Q: The target is the Phage-Barnase-EndoU-ColicinE5/D-RelE like nuclease 3 domain-containing protein from Caulobacteraceae, possibly just one domain of it: MAKYRPLACGPVAVAKVNEAWGLNLPPGNAYFSASAQEHAEDRHPVEFATCVANIDRILQFPEWVERSPNQRDGFALIRRVNLGKDILLVALKIKPDEQGRYIISSTYKVTPHDIETRVSKGYAKPV

The starting design is an 81-residue minibinder: HLSEEQKERLITVVAAVSQVKDEEVVREKNKKYLGAETEEGRRLAEIAYKIYKDVNRKAEELGLSSLADKKRLIIEYLAEN

In silico complex, binder last:
Amino acid sequence: MAKYRPLACGPVAVAKVNEAWGLNLPPGNAYFSASAQEHAEDRHPVEFATCVANIDRILQFPEWVERSPNQRDGFALIRRVNLGKDILLVALKIKPDEQGRYIISSTYKVTPHDIETRVSKGYAKPV
Amino acid sequence: HLSEEQKERLITVVAAVSQVKDEEVVREKNKKYLGAETEEGRRLAEIAYKIYKDVNRKAEELGLSSLADKKRLIIEYLAEN
Repeated sequence: MAKYRPLACGPVAVAKVNEAWGLNLPPGNAYFSASAQEHAEDRHPVEFATCVANIDRILQFPEWVERSPNQRDGFALIRRVNLGKDILLVALKIKPDEQGRYIISSTYKVTPHDIETRVSKGYAKPV
Repeated sequence: HLSEEQKERLITVVAAVSQVKDEEVVREKNKKYLGAETEEGRRLAEIAYKIYKDVNRKAEELGLSSLADKKRLIIEYLAEN
């Protein structure tokens, strides 16, 4: 029996993703399925609560956008929260589902070094 | 009588469990996340459970289901106290 209800997580800042990566993603809301929530909690139990509590802010007001060449079917939005104490990432499928929703695949904490590395490699851009 | 830090912890925890269906699971998670091995944590866990029930009831009455709407209701609840 599923532990979680699916979450409607609100609009995604696709305009920032489009500008950073030369894309034409349509407007859409993010959706975090029950199974994806359970998976994220299992892999990242320490920060899962913080990620869920802030996921709408991360999606709407990212500070970095990521597109990795190794995961071309997705993108990520990254933001500092808790007065800069935490940097959180939300990964989404780049192709909307049949209802026009962006499917969240994972969410977790990253370090400032992780961001520096991703930016230096050109996988992430400040926005 | 709640500090701003305690309010932030409550908002975080209640938002995180707002989608949990089973009330006993909610109680367990509140105790774990808020540290019910201490007196402060036990008090916060009881407050969190009350907020969870009251906010979900109000959200259902208003036809609200999004995380953003529930977080707004939680914040409003705490401002009244």

Where do they meet?

A: The binder's first helix lies against a target helix bearing Ala49 and Ala53, and the following binder loop runs along target Tyr4, Arg5 and Leu7. Its second helix reaches target Glu41, and its fourth meets target Ala8 and Asp56. All structures and changes in binding here are computed, not measured.

Q: Each trial alters the best design so far. What does p.Tyr33His do in the binder's second helix?

A: Predicted affinity is about the same, so the starting design stays. Histidine keeps tyrosine's contact with target Ala49 but loses the hydrogen bond to target Glu41, which suggests that this bond contributes little.

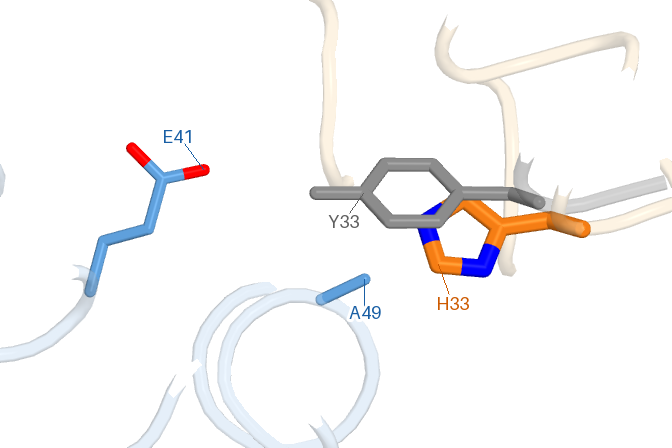
Substitution p.Tyr33His, with the old side chain gray, the new one orange, and target Glu41 and Ala49 blue. Only one of the repeated predictions is pictured each time, with dashes for its possible hydrogen bonds; the text counts only contacts that most of the models share.

Q: What about p.Lys71Tyr in the fourth helix?

A: Predicted affinity is lower, and lysine stays. Binder Lys71 forms a salt bridge with target Asp56 and a hydrogen bond to the backbone of target Ala53. Tyrosine lacks the charge for that bridge, though the variant cannot be placed reliably enough to see its contacts.

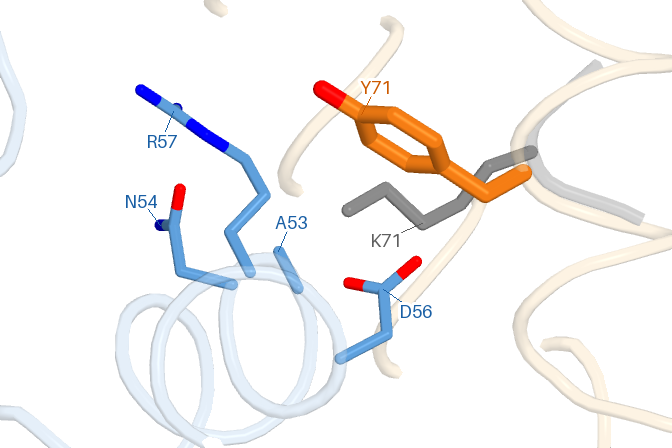
Substitution p.Lys71Tyr laid onto the earlier design's pose, near target Ala53 and Asp56.

Q: And p.Lys71Met?

A: This also lowers predicted affinity and is dropped. Its position on the target is uncertain. Methionine is long and flexible like lysine but has no amino group, so a similar shape appears insufficient here.

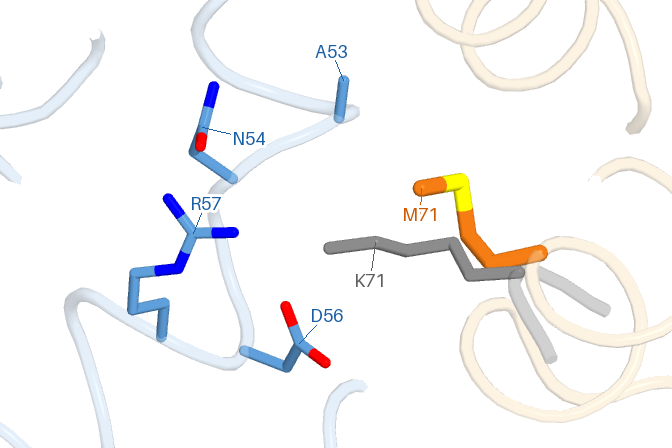
Substitution p.Lys71Met with target Ala53, Asn54, Asp56 and Arg57.

Q: How does p.Lys21Pro fare, in the loop after the first helix?

A: Predicted affinity is higher, making this the best design so far. Proline rests against target Arg5, as lysine does, while binder Thr12 gains contact with target Ala49 and binder Ala16 with target Val52. Proline restricts the backbone, so it may steady the loop and help seat the neighboring helix.

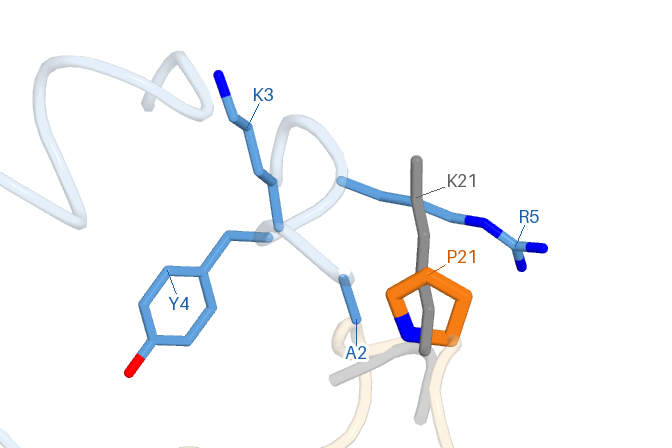
Substitution p.Lys21Pro beside target Lys3, Tyr4 and Arg5.

Q: In the same loop, what follows from p.Gln19Asp?

A: Predicted affinity hardly moves, and glutamine is retained. Binder Gln19 hydrogen-bonds to target Gln37 and Arg5, whereas the shorter aspartate loses Gln37 but still bonds to Arg5. The binder also gives up contacts with target Tyr4 and gains others with target Met1, Lys3 and Leu7, perhaps an even trade.

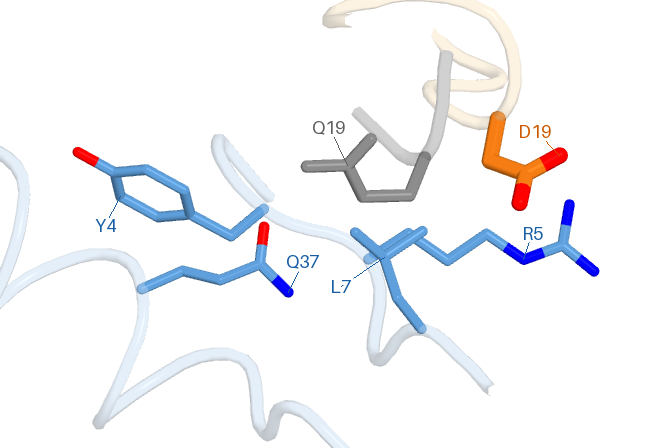
Substitution p.Gln19Asp with target Tyr4, Arg5, Leu7 and Gln37.

Q: What happens with p.Leu67Asn in the fourth helix?

A: Predicted affinity is much lower, so leucine stays. Binder Leu67 nestles against target Leu7 and Asp56. The asparagine variant has no dependable bound arrangement, but a smaller, polar side chain plausibly makes a poor partner for the target's leucine.

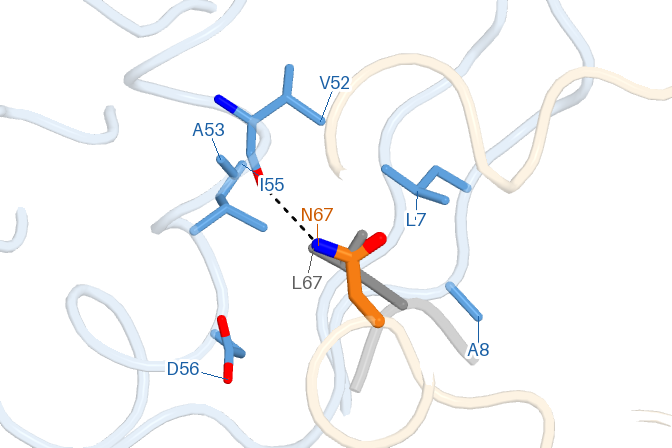
Substitution p.Leu67Asn among target Leu7, Val52, Ile55 and Asp56.

Q: And p.Lys29Tyr in the second helix?

A: It is set aside with lower predicted affinity. Binder Lys29 hydrogen-bonds to target Tyr4 and forms a salt bridge with target Glu41. Tyrosine exchanges these for contact with target Ala49, which apparently does not repay the lost polar interactions.

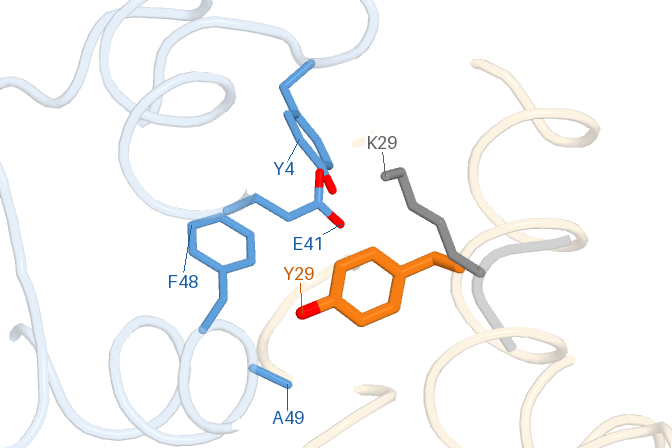
Substitution p.Lys29Tyr with target Tyr4, Glu41 and Ala49.

Q: Does the loop substitution p.Asp22Asn change anything?

A: Predicted affinity is essentially unchanged, and aspartate remains. Binder Asp22 only grazes target Met1, and asparagine makes no lasting contact, so this charge seems to matter little.

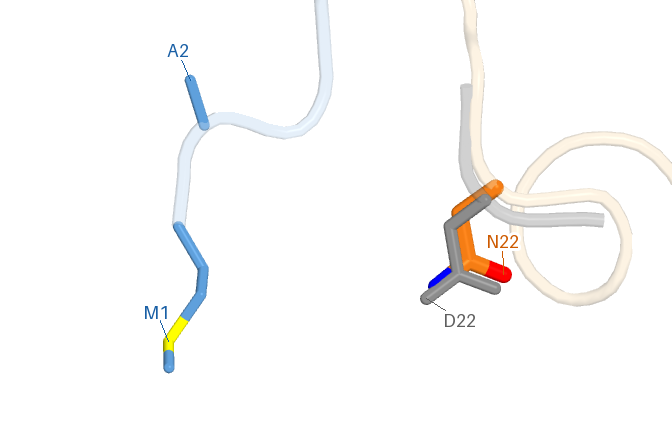
Substitution p.Asp22Asn near target Met1 and Ala2.

Q: What does p.Leu67Lys give?

A: A much lower predicted affinity, so it is not kept. Lysine might seem a partner for target Asp56, which binder Leu67 touches, but no reliable complex emerges. Together with the asparagine result, this suggests that the position needs a hydrophobic side chain against target Leu7.

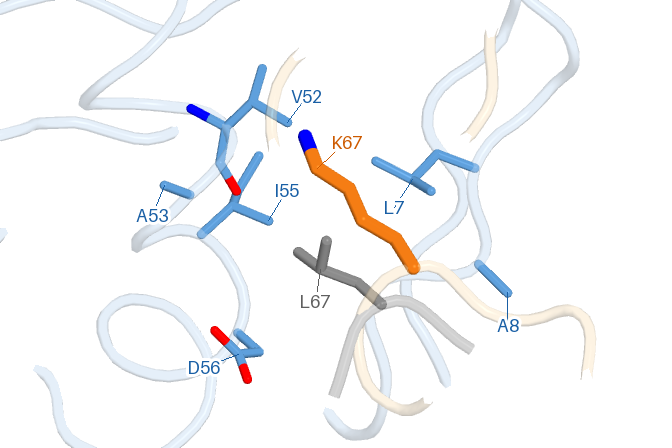
Substitution p.Leu67Lys laid onto the earlier design's pose, near target Leu7 and Asp56.

Q: How does p.Lys71Tyr fare now that the binder carries Pro21?

A: Predicted affinity is far lower than for the best design so far, and lysine stays. The variant again cannot be placed with confidence. The altered loop apparently cannot compensate for removing lysine's bonds to target Ala53 and Asp56.

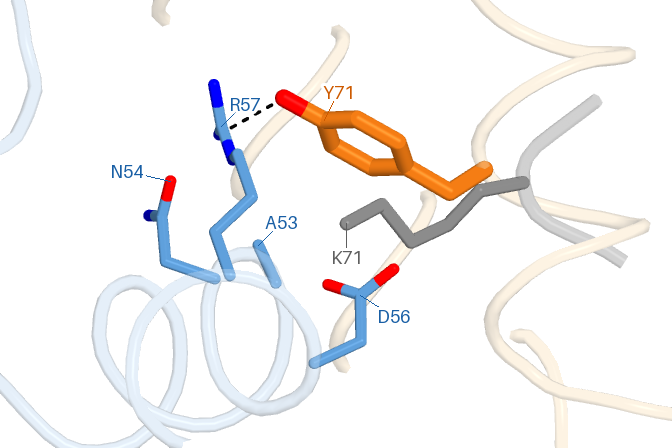
Substitution p.Lys71Tyr with target Ala53, Asn54, Asp56 and Arg57.

Q: What about p.Ser66Thr, in the loop before the fourth helix?

A: Predicted affinity is much higher, and Thr66 is carried forward with Pro21. Serine and threonine both just brush target Ala8, while binder Lys71 gains close contact with target Asp56. The branched threonine might steady the start of the helix, but the contacts do not explain so large a gain.

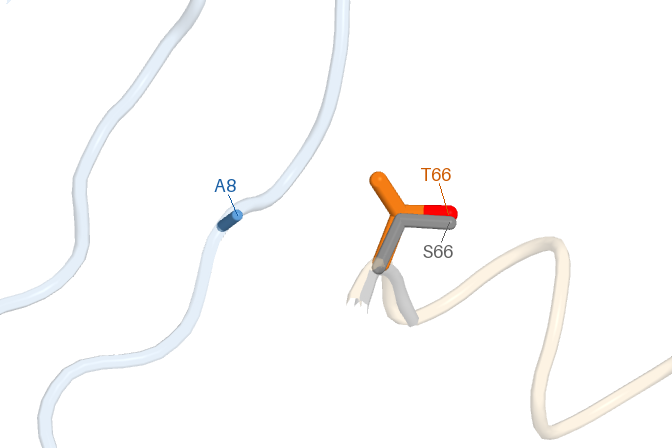
Substitution p.Ser66Thr beside target Ala8.

Q: In the first helix, what does p.Ala16Phe do?

A: It lowers predicted affinity, so alanine stays. Binder Ala16 fits against target Ala49 and Val52, and phenylalanine additionally reaches target Tyr4 and Phe48. However, binder Gln19 loses its backbone hydrogen bond to target Arg5. The ring may win its extra contacts by displacing the loop.

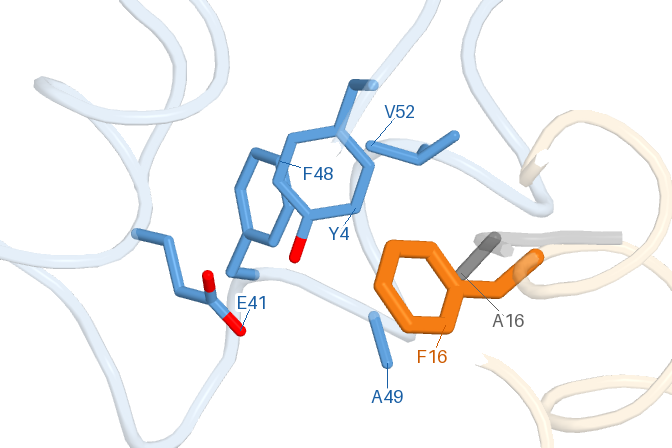
Substitution p.Ala16Phe among target Tyr4, Phe48, Ala49 and Val52.

Q: And p.Lys71Arg?

A: Predicted affinity is lower, and the substitution is dropped. Arginine preserves the bonds to target Ala53 and Asp56 but presses against target Arg57, a like charge already near the lysine. Binder Gln19 also loses its backbone bond to target Arg5. Positive charge alone seems insufficient, and lysine's slimmer tip may fit better.

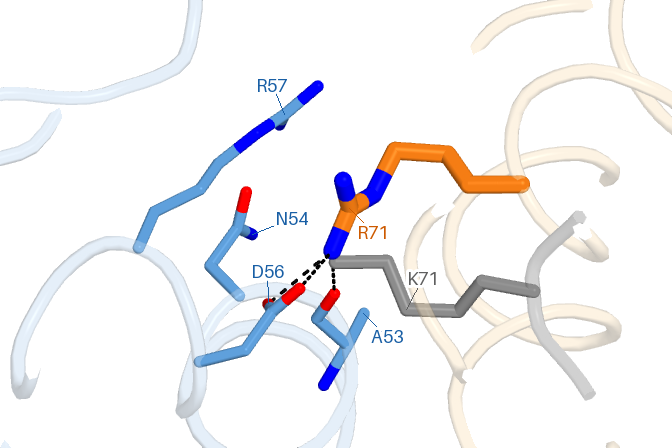
Substitution p.Lys71Arg with target Ala53, Asp56 and Arg57.

Q: What comes of p.Arg43Lys in the third helix?

A: There is no appreciable change in predicted affinity, and arginine stays. Neither side chain makes steady contact with the target, and the charge is conserved.

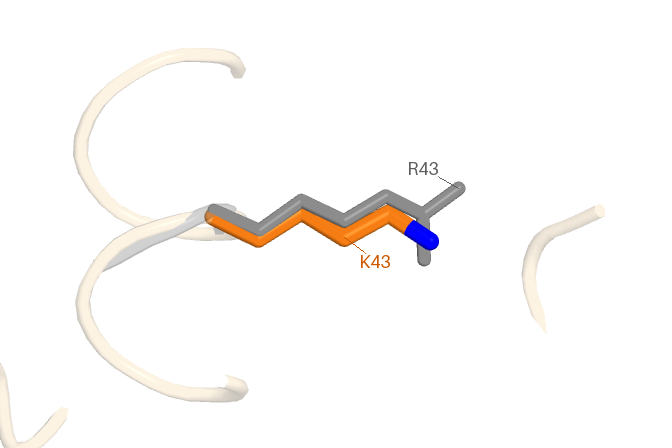
Substitution p.Arg43Lys, with no target residue close enough to draw.

Q: How does p.Pro21Ile compare?

A: Predicted affinity is lower, so proline is retained. Binder Pro21 touches only target Arg5, while isoleucine spreads along target Ala2 through Arg5 and forms a backbone hydrogen bond with target Lys3. Yet binder Thr12 and Gln19 lose contacts. This fits the idea that proline's shaping of the loop matters more than extra local contact.

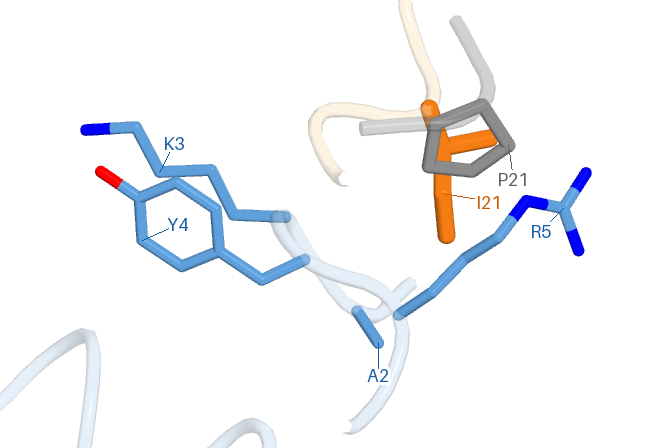
Substitution p.Pro21Ile along target Ala2, Lys3, Tyr4 and Arg5.

Q: Next door, what is the effect of p.Val20Trp?

A: Predicted affinity is much lower, and valine stays. Binder Val20 lies against target Tyr4, and tryptophan reaches target Arg5 too. But binder Gln19 loses its backbone bond to that arginine, and binder Thr12 leaves target Ala53. The bulky ring probably disturbs how the loop and helix sit.

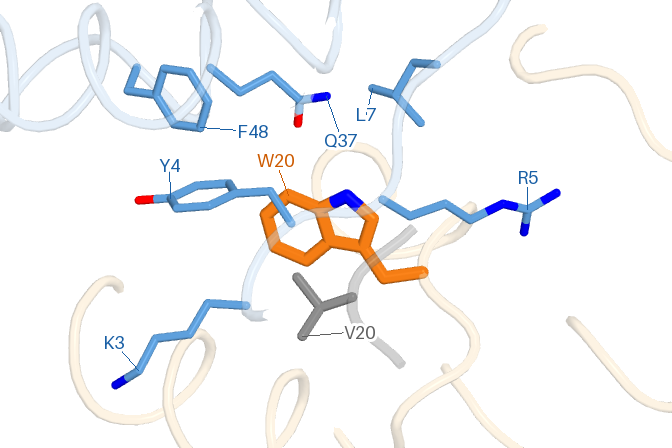
Substitution p.Val20Trp with target Tyr4, Arg5 and Phe48.

Q: What about p.Glu8Leu in the first helix?

A: Predicted affinity stays about level, so it is not adopted. Glutamate has no steady partner on the target, and leucine merely skims target Asn82, probably burying too little surface to matter.

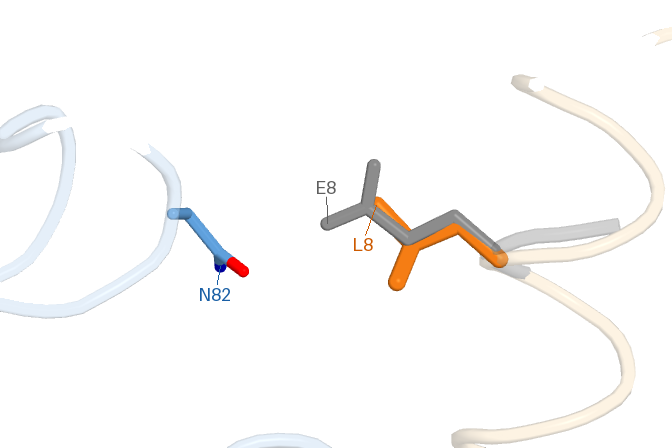
Substitution p.Glu8Leu near target Asn82.

Q: And p.Gln19Pro in the loop?

A: Predicted affinity is higher, and Pro19 joins the best design so far. Proline gives up glutamine's contacts with target Tyr4 and Gln37 but keeps the backbone hydrogen bond with target Arg5 and the contact with target Leu7. Its carbonyl can still accept a hydrogen bond, and its ring may hold the backbone in a suitable shape.

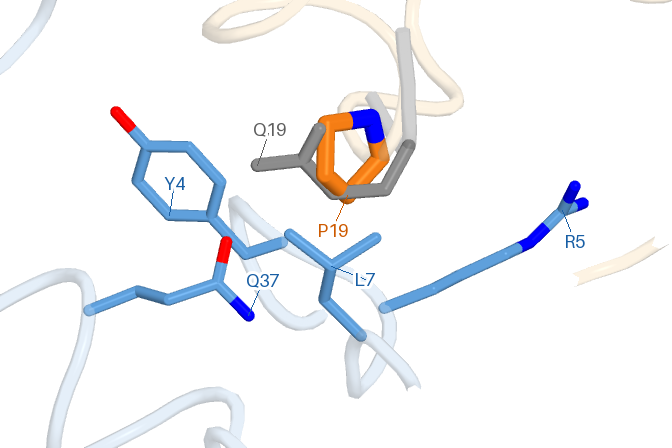
Substitution p.Gln19Pro with target Tyr4, Arg5, Leu7 and Gln37.

Q: What does p.Lys71Phe do?

A: Predicted affinity is lower, so lysine remains. Phenylalanine touches target Ala53 but can neither hydrogen-bond to its backbone nor form the salt bridge with target Asp56, which likely explains part of the loss. Binder Ala15 and Leu67 also lose contacts.

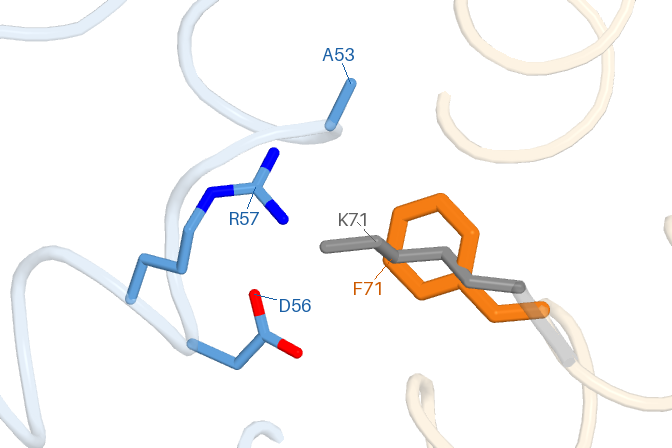
Substitution p.Lys71Phe beside target Ala53, Asp56 and Arg57.

Q: Which design ranks highest overall?

A: The one combining p.Gln19Pro, p.Lys21Pro and p.Ser66Thr: HLSEEQKERLITVVAAVSPVPDEEVVREKNKKYLGAETEEGRRLAEIAYKIYKDVNRKAEELGLSTLADKKRLIIEYLAEN

Its predicted affinity is much higher than the starting design's, and its interface is modelled with confidence.

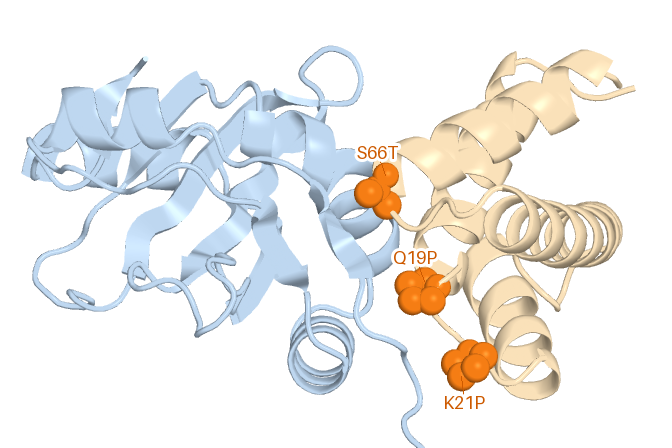
The whole final complex, with the target pale blue, the binder pale orange and the side chains that differ from the start as orange spheres.

Q: So what does this target want from a binder?

A: Along target Tyr4, Arg5 and Leu7, the predictions favor a binder loop with prolines at 19 and 21 and a backbone hydrogen bond to Arg5. They favor compact side chains at binder Ala16 and Val20, where large aromatic rings add contacts but cost that bond. Binder Thr12 and Ala15 also lie against the target helix, though no trial varies them.

Elsewhere in the binder, they favor threonine at 66, hydrophobic Leu67 against target Leu7, Lys71 for target Asp56 and the Ala53 backbone, and Lys29 for target Tyr4 and Glu41. They argue against polar or charged residues at 67, tyrosine at 29, and uncharged residues or even arginine at 71. The substitutions tried at binder positions 8, 22, 33 and 43 make little predicted difference.